The target is ribonuclease VapC19 from the Terrabacteria group.

Target sequence: MKLIDTTIAVDHLRGEPAAAVLLAELINNGEEIAASELVRFELLAGVRESELAALEAFFSAVVWTLVTEDIARIGGRLARRYRSSHRGIDDVDYLIAATAIVVDADLLTTNVRHFPMFPDLQPPY

Starting nanobody sequence, numbered sequentially: ELQLVESGGGLVQAGGSLTVSCAASGRISDYTYLGWSRQAPGKERELVAVINTDGNTHYADTVKGRFTISRDNAKNTLYLQMNSLKPEDTAMYYCAAQPPGPGGFMYWGQGTQVTVSG

A model of the two together, with the target as the first chain:
């Protein structure tokens, strides 16, 4: 299972061919593409009117994860641990990191410096 | 709905060049991503090149620097220019368009055979 963040989804919606190849190959290999409902929120908040139909098609192909009590607790602990040493990390990023931990998924993001709790994390393109 | 017909394949000697084409029955500008796949006998299909509406591209490592994807929206045609061909490039070549959302690329027709000898 792969968990994507908002950066991967935006790249796909906005024409980055590397994102198109990444997601197409995961689906061809039979892997599920998962995302937190917080990513759905961010995408809907930032979508252009002209992109809305494509965004809904994107949503239909993703396995959506709820923000559960366990995710909220872990995300809060991650924020307390890292926010003083790593400024600029959003609360949503901590909750996405917590989601990857709870569901035991590999996180896919181009914004790896927002995830210091995963020190070996590399961008997928 | 969208029909894609490949052409331009043939026999070429190693080190040679060849361009394959894909004619579309509808507007290719309606698709964010277009691409070329190939399938050699006994192997799975491999996505070798992708192009978006702005002309940005991505290539498989096996063809990078040798193959060039391009599009002509006015003619509803997609191209793959193949240079420095190797026997390992021998395959049936298929053009494709991605439907909206993250999915597999759509393939149409019988493809066009490229055979590299020598």
């Amino acid at each position: 299972m792969k968990l994507i963040d908002t950066t991967i989804a935006v790249d796909h919606l906005r024409g980055e061919p590397a994102a198109a190849v990444l997601l197409a190959e995961l689906i061809n290999n039979g892997e599920e593409i998962a995302a937190s409902e917080l990513v759905r929120f961010e995408l809907l908040a930032g979508v252009r009117e002209s992109e809305l139909a494509a965004l809904e098609a994107f949503f239909s192909a993703v396995v959506w994860t709820l923000v559960t009590e366990d995710i909220a607790r872990i995300g809060g602990r991650l924020a307390r641990r890292y926010r003083s040493s790593h400024r600029g990390i959003d609360d949503v990023d901590y909750l996405i990191a917590a989601t990857a931990i709870v569901v035991d998924a590999d996180l896919l993001t181009t914004n790896v410096r927002h995830f210091p709790m995963f020190p070996d994390l590399q961008p997928p393109y | 709905e969208l029909q894609l017909v490949e052409s331009g394949g043939g026999l070429v000697q190693a080190g040679g060049s060849l361009t394959v084409s894909c004619a579309a029955s509808g507007r290719i500008s309606d698709y964010t991503y277009l691409g070329w796949s190939r399938q050699a006998p006994g192997k799975e299909r491999e996505l070798v090149a992708v192009i978006n509406t702005d002309g940005n591209t991505h290539y498989a490592d096996t063809v990078k620097g040798r193959f060039t994807i391009s599009r002509d929206n006015a003619k509803n045609t997609l191209y793959l220019q193949m240079n420095s061909l190797k026997p390992e490039d021998t395959a049936m070549y298929y053009c494709a368009a991605q439907p909206p959302g993250p999915g597999g690329f759509m393939y149409w027709g019988q493809g066009t055979q490229v055979t590299v000898s020598g």

All structures and outcomes here are computed, with each verdict resting on a score for the predicted interface rather than on an experiment.

## Mutant 1: position 101

The binder receives methionine in place of Gly101, a CDR3 residue that only grazes target His12, Ala57 and Phe58. The mutant is inferior by the score to the starting design, which remains the template. Met101 rests against target Ala57, apparently too little to repay the loss of a flexible glycine.

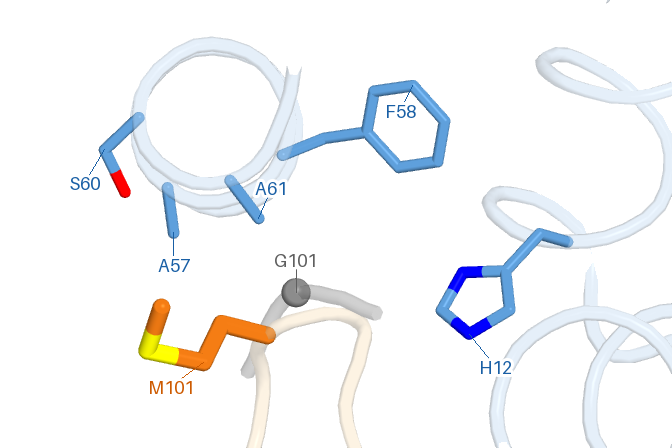
Methionine (orange) in place of binder Gly101 (gray), with target residues including His12, Ala57 and Phe58 (blue). In every panel, a dashed line is a polar contact in that particular model; the description keeps to bonds found in a majority of the models.

## Mutant 2: position 33

Tryptophan stands in place of Tyr33 in CDR1. The tyrosine hydrogen-bonds to the backbone of target His12, Gly15 and Glu16, and lies against these residues, Pro17 and Ala20. The modelled interaction gets much weaker. No reliable pose emerges, plausibly because the larger ring cannot reproduce the hydroxyl's bonds.

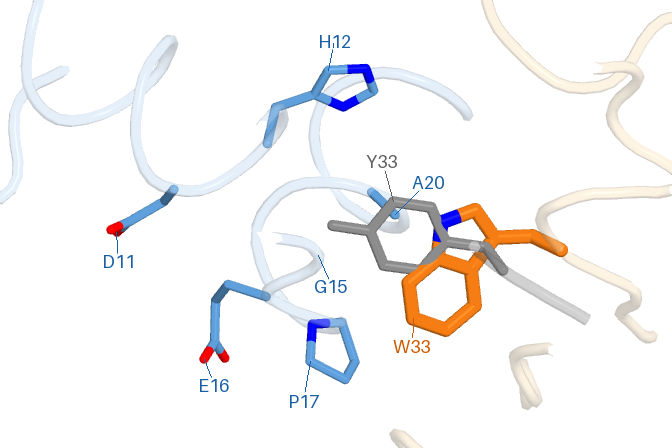
Tryptophan in place of binder Tyr33, with target His12, Gly15 and Glu16.

## Mutant 3: position 52

This mutant has serine in place of Asn52, a CDR2 residue that hydrogen-bonds to the target's Gly15 backbone and touches Gly15 and Pro17. It comes out far behind in the prediction. Its placement is uncertain, and serine may be too short to reach that backbone.

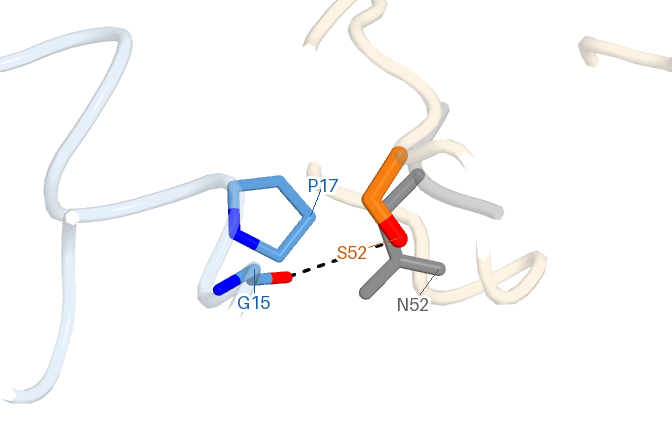
Serine in place of binder Asn52, with target Gly15 and Pro17.

## Mutant 4: positions 33 and 101

Valine in place of Tyr33 accompanies alanine in place of Gly101. The tyrosine bonds to the target backbone around Gly15, whereas the glycine makes only marginal contact. The pair is predicted to be deleterious. There is no dependable pose, and although the missing hydroxyl is a likely cause, neither change is tested alone.

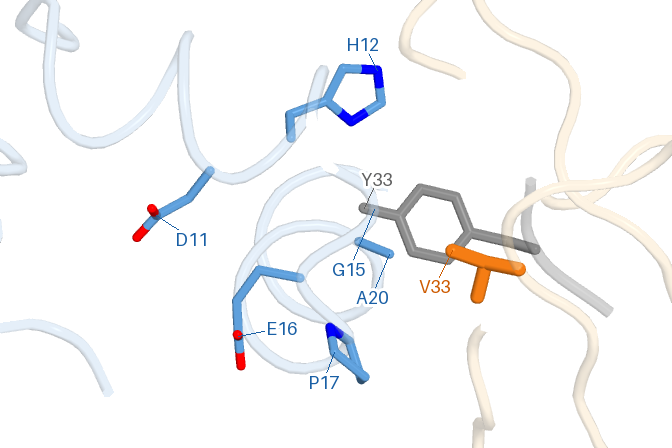
Valine in place of binder Tyr33, with target His12, Gly15 and Pro17.

## Mutant 5: positions 50 and 58

CDR2 takes tyrosine in place of Val50 and phenylalanine in place of His58. Both original residues touch target Pro17 and Val21, and the histidine also meets Ala18. By the score, the result is far inferior. The complex is not confidently modelled, though crowding at the start of this target helix is one possible reason.

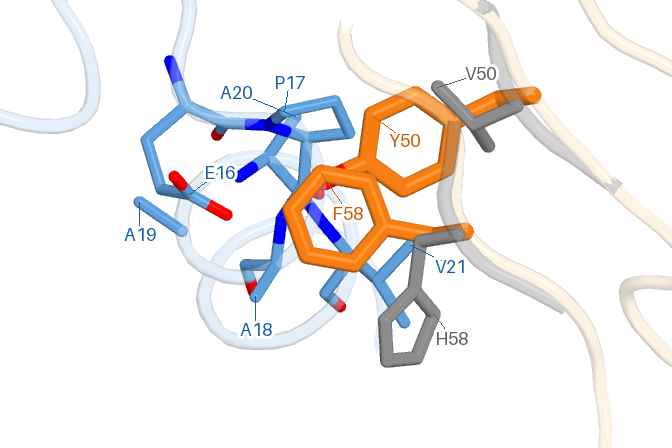
Tyrosine and phenylalanine in place of binder Val50 and His58, overlaid on the template's pose with target Pro17, Ala18 and Val21.

## Mutant 6: positions 50 and 101

The binder carries isoleucine in place of Val50, which touches target Pro17 and Val21, and aspartate in place of the lightly engaged Gly101. Together they greatly weaken the modelled interaction. No trustworthy pose is available, and extra bulk, the new charge or a stiffer loop could each be responsible.

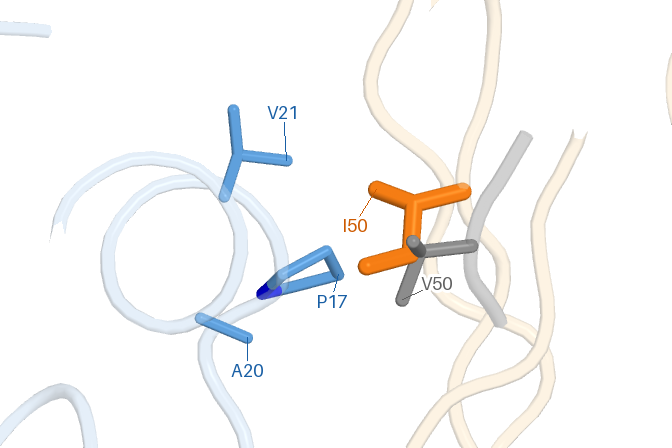
Isoleucine in place of binder Val50, with target Pro17, Ala20 and Val21.

## Mutant 7: position 32

CDR1 has leucine in place of Thr32, which only brushes target Gly15. The mutant comes out far ahead in the prediction and becomes the template. Leu32 settles against Gly15, and binder Pro102 gains contact with target His12. The longer side chain probably covers backbone that glycine leaves exposed.

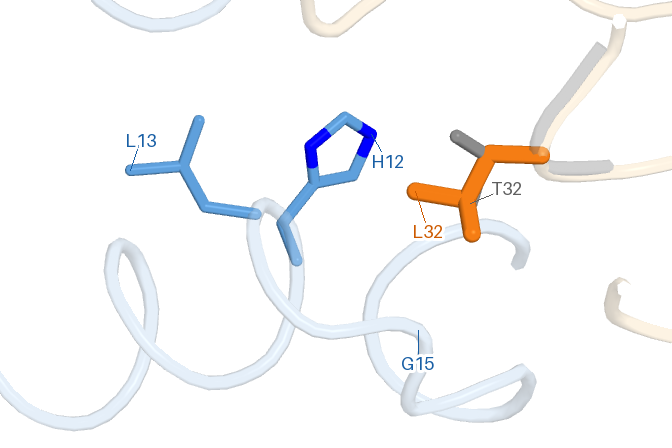
Leucine in place of binder Thr32, with target His12, Leu13 and Gly15.

## Mutant 8: position 102

The change is asparagine in place of Pro102, a CDR3 residue lying against target His12, Leu23, Phe58 and Ala61. It is predicted to be strongly deleterious. Asn102 scarcely reaches His12, which also loses its packing with binder Tyr33 and its hydrogen bond with Gln98, although binder Phe105 gains target Ala20. Proline likely supplies both loop shape and nonpolar surface.

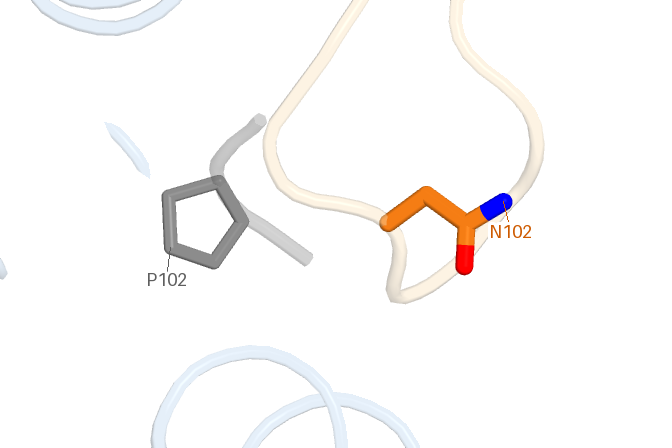
Asparagine in place of binder Pro102, with the template overlaid on the mutant's pose.

## Mutant 9: position 98

Methionine appears in place of Gln98, a CDR3 residue hydrogen-bonded to target His12. The modelled interaction becomes far weaker. The pose is unreliable, suggesting that this template depends on a polar link that methionine cannot replace.

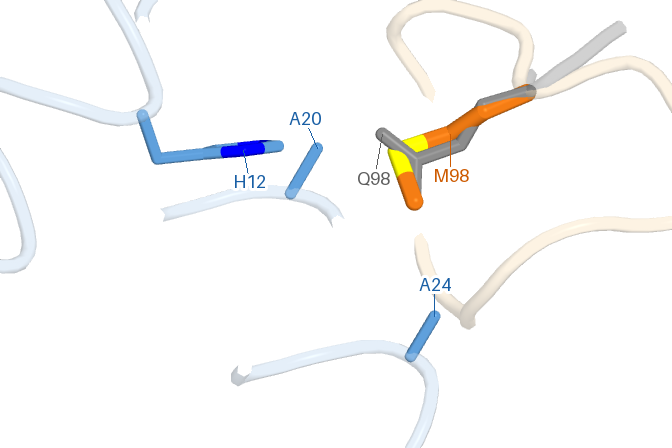
Methionine in place of binder Gln98, with target His12, Ala20 and Ala24.

## Mutant 10: positions 32 and 103

The binder takes glutamine in place of Leu32, which covers target Gly15, and leucine in place of Gly103, which skims target Ala24 and Ile27. This mutant is superior by the score, and both changes enter the template.

Gln32 keeps the Gly15 contact and hydrogen-bonds to the target's Leu13 backbone. Leu103 nestles among target Leu23, Ile27, Ile33, Phe58 and Ala61. Target His12 now bonds to the backbone of binder Gly101 and Pro102 instead of to Gln98, while target Gly15 loses its bond to Tyr33 and its packing with Asn52. Both the hydrophobic burial and the new bonds may help, but the two changes cannot be credited separately.

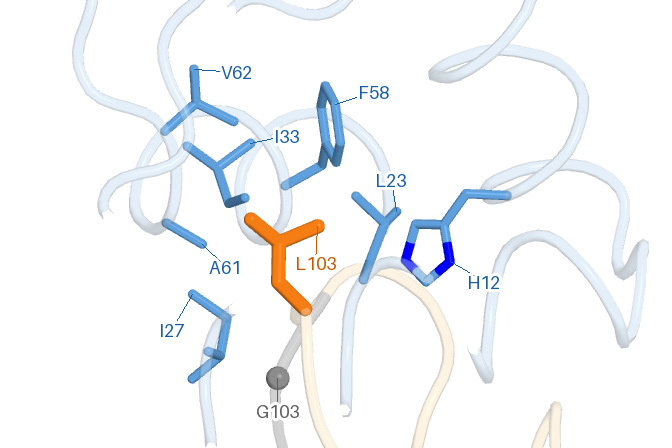
Leucine in place of binder Gly103, with target Leu23, Ile27, Ile33, Phe58 and Ala61.

## Mutant 11: position 101

Tyrosine is set in place of binder Gly101, whose backbone now bonds to target His12. The prediction puts this mutant behind the template. Tyr101 meets target Ser60, and binder Tyr33 and Gln98 regain their bonds to Gly15 and His12, respectively. However, binder Pro102 loses its His12 bond and Leu103 loses target Ile33, suggesting that the added side chain shifts CDR3.

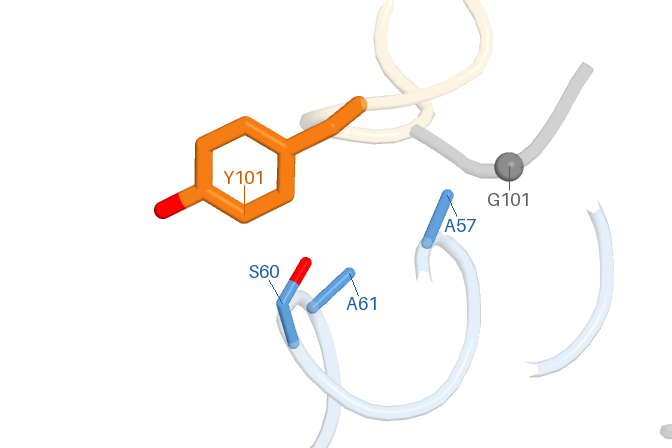
Tyrosine in place of binder Gly101, with the template overlaid on the mutant's pose beside target Ala57, Ser60 and Ala61.

## Mutant 12: position 98

Methionine in place of Gln98 is tested on the current template, where the glutamine only grazes target His12. The change is predicted to be beneficial and is carried forward. Met98 lightly touches target His12, Ala20 and Ala24. Binder Tyr33 recovers its Gly15 bond, while Gly101 loses its His12 bond. Unlike in mutant 9, the glutamine has no hydrogen bond to the target to give up, which may explain the reversal, though methionine's faint contacts hardly account for a gain.

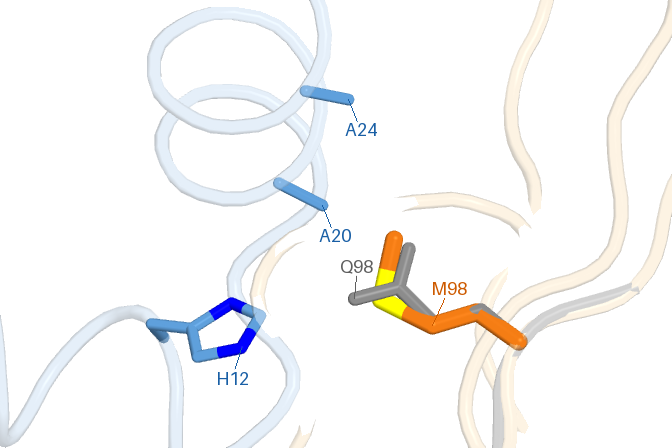
Methionine in place of binder Gln98, with target His12, Ala20 and Ala24.

## Mutant 13: position 32

Here glutamate stands in place of binder Gln32, which bonds to the target's Leu13 backbone and touches Gly15. The mutant is far inferior by the score. It cannot be placed with confidence, perhaps because glutamate brings a negative charge and cannot donate a hydrogen bond to a backbone carbonyl.

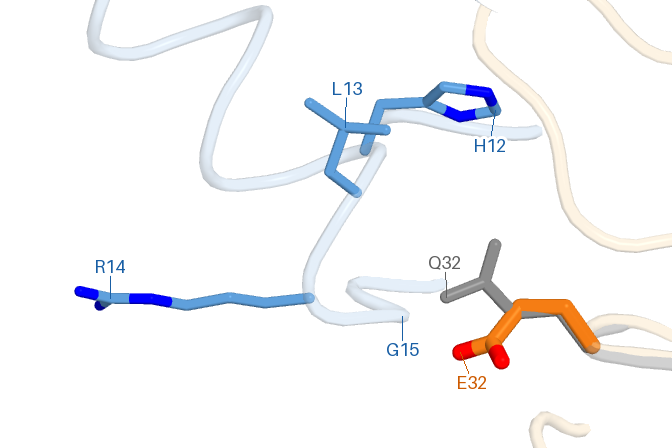
Glutamate in place of binder Gln32, overlaid on the template's pose with target Leu13, Arg14 and Gly15.

## Mutant 14: position 33

The binder has lysine in place of Tyr33, which bonds to the backbone of target His12, Gly15 and Glu16 and lies over Pro17 and Ala20. The predicted effect is severely deleterious. No convincing pose results. Like tryptophan and valine, lysine lacks the pairing of ring and hydroxyl that this site seems to need.

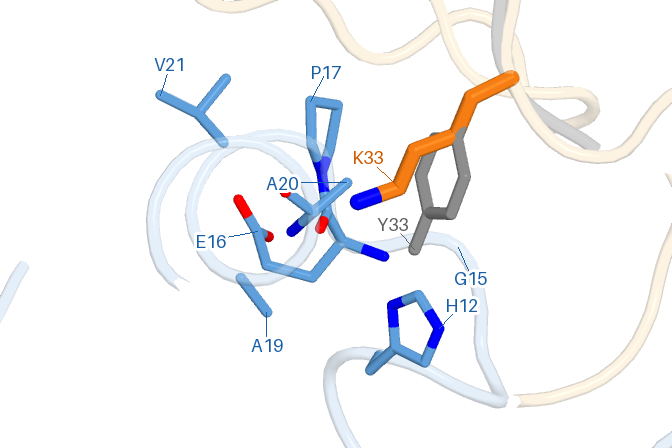
Lysine in place of binder Tyr33, overlaid on the template's pose with target His12, Gly15, Glu16 and Pro17.

## Mutant 15: position 103

CDR3 receives tyrosine in place of Leu103, which contacts target Leu23, Ile27, Ile33, Phe58 and Ala61 and shares a backbone-to-backbone hydrogen bond with Ala24. The modelled interaction gets much weaker. Tyr103 bonds to target Ser60 but retains only Ala61 from the patch. Binder Met98 settles on target Ala20, and Gln32 loses its Leu13 bond. Tyrosine is probably too large and polar for the space leucine fills.

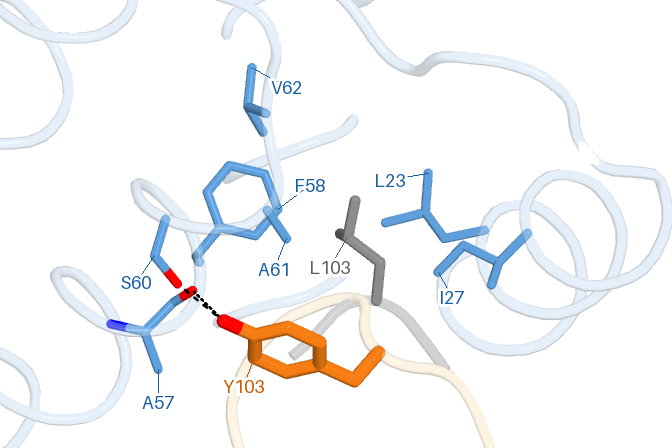
Tyrosine in place of binder Leu103, with target Leu23, Ile27, Phe58, Ser60 and Ala61.

## What the predictions favor

Mutant 12 ranks highest and is far superior to the starting design by the score. It has glutamine in place of Thr32, methionine in place of Gln98 and leucine in place of Gly103, and its interface is confidently predicted.

Final sequence: ELQLVESGGGLVQAGGSLTVSCAASGRISDYQYLGWSRQAPGKERELVAVINTDGNTHYADTVKGRFTISRDNAKNTLYLQMNSLKPEDTAMYYCAAMPPGPLGFMYWGQGTQVTVSG

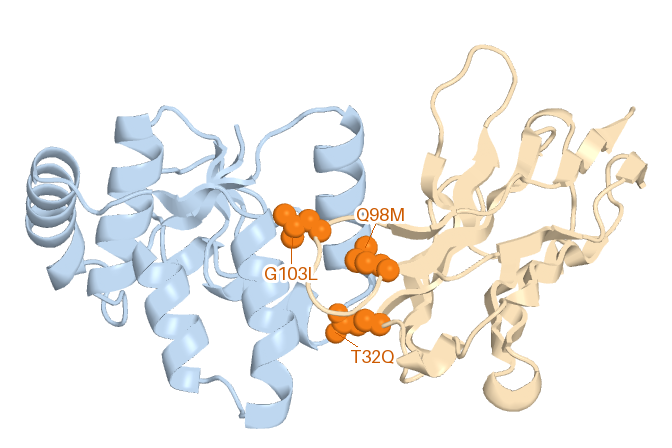
The final complex, with the target pale blue, the binder pale orange and side chains that differ from the start as orange spheres.

Along the target's His12 to Pro17 stretch, the predictions favor neutral side chains that cover or hydrogen-bond to exposed backbone: tyrosine at binder position 33, asparagine at 52, and glutamine or leucine at 32. Nearby, binder Val50 and His58 rest on target Pro17 and Val21, supported by Leu47 and Asn56, which are not varied.

At the target's hydrophobic patch around Leu23, Ile27 and Phe58, they favor a CDR3 with glycine at 101, proline at 102 and leucine at 103, with Phe105 lying on target Ala24. Methionine at 98 is favored only in the template where the CDR3 backbone has taken over bonding to target His12.

The predictions argue against replacing binder Tyr33, shortening Asn52, adding a side chain at 101, or placing glutamate at 32, asparagine at 102 or tyrosine at 103. Larger residues at 50 also look unfavorable, although they are tested only alongside other changes.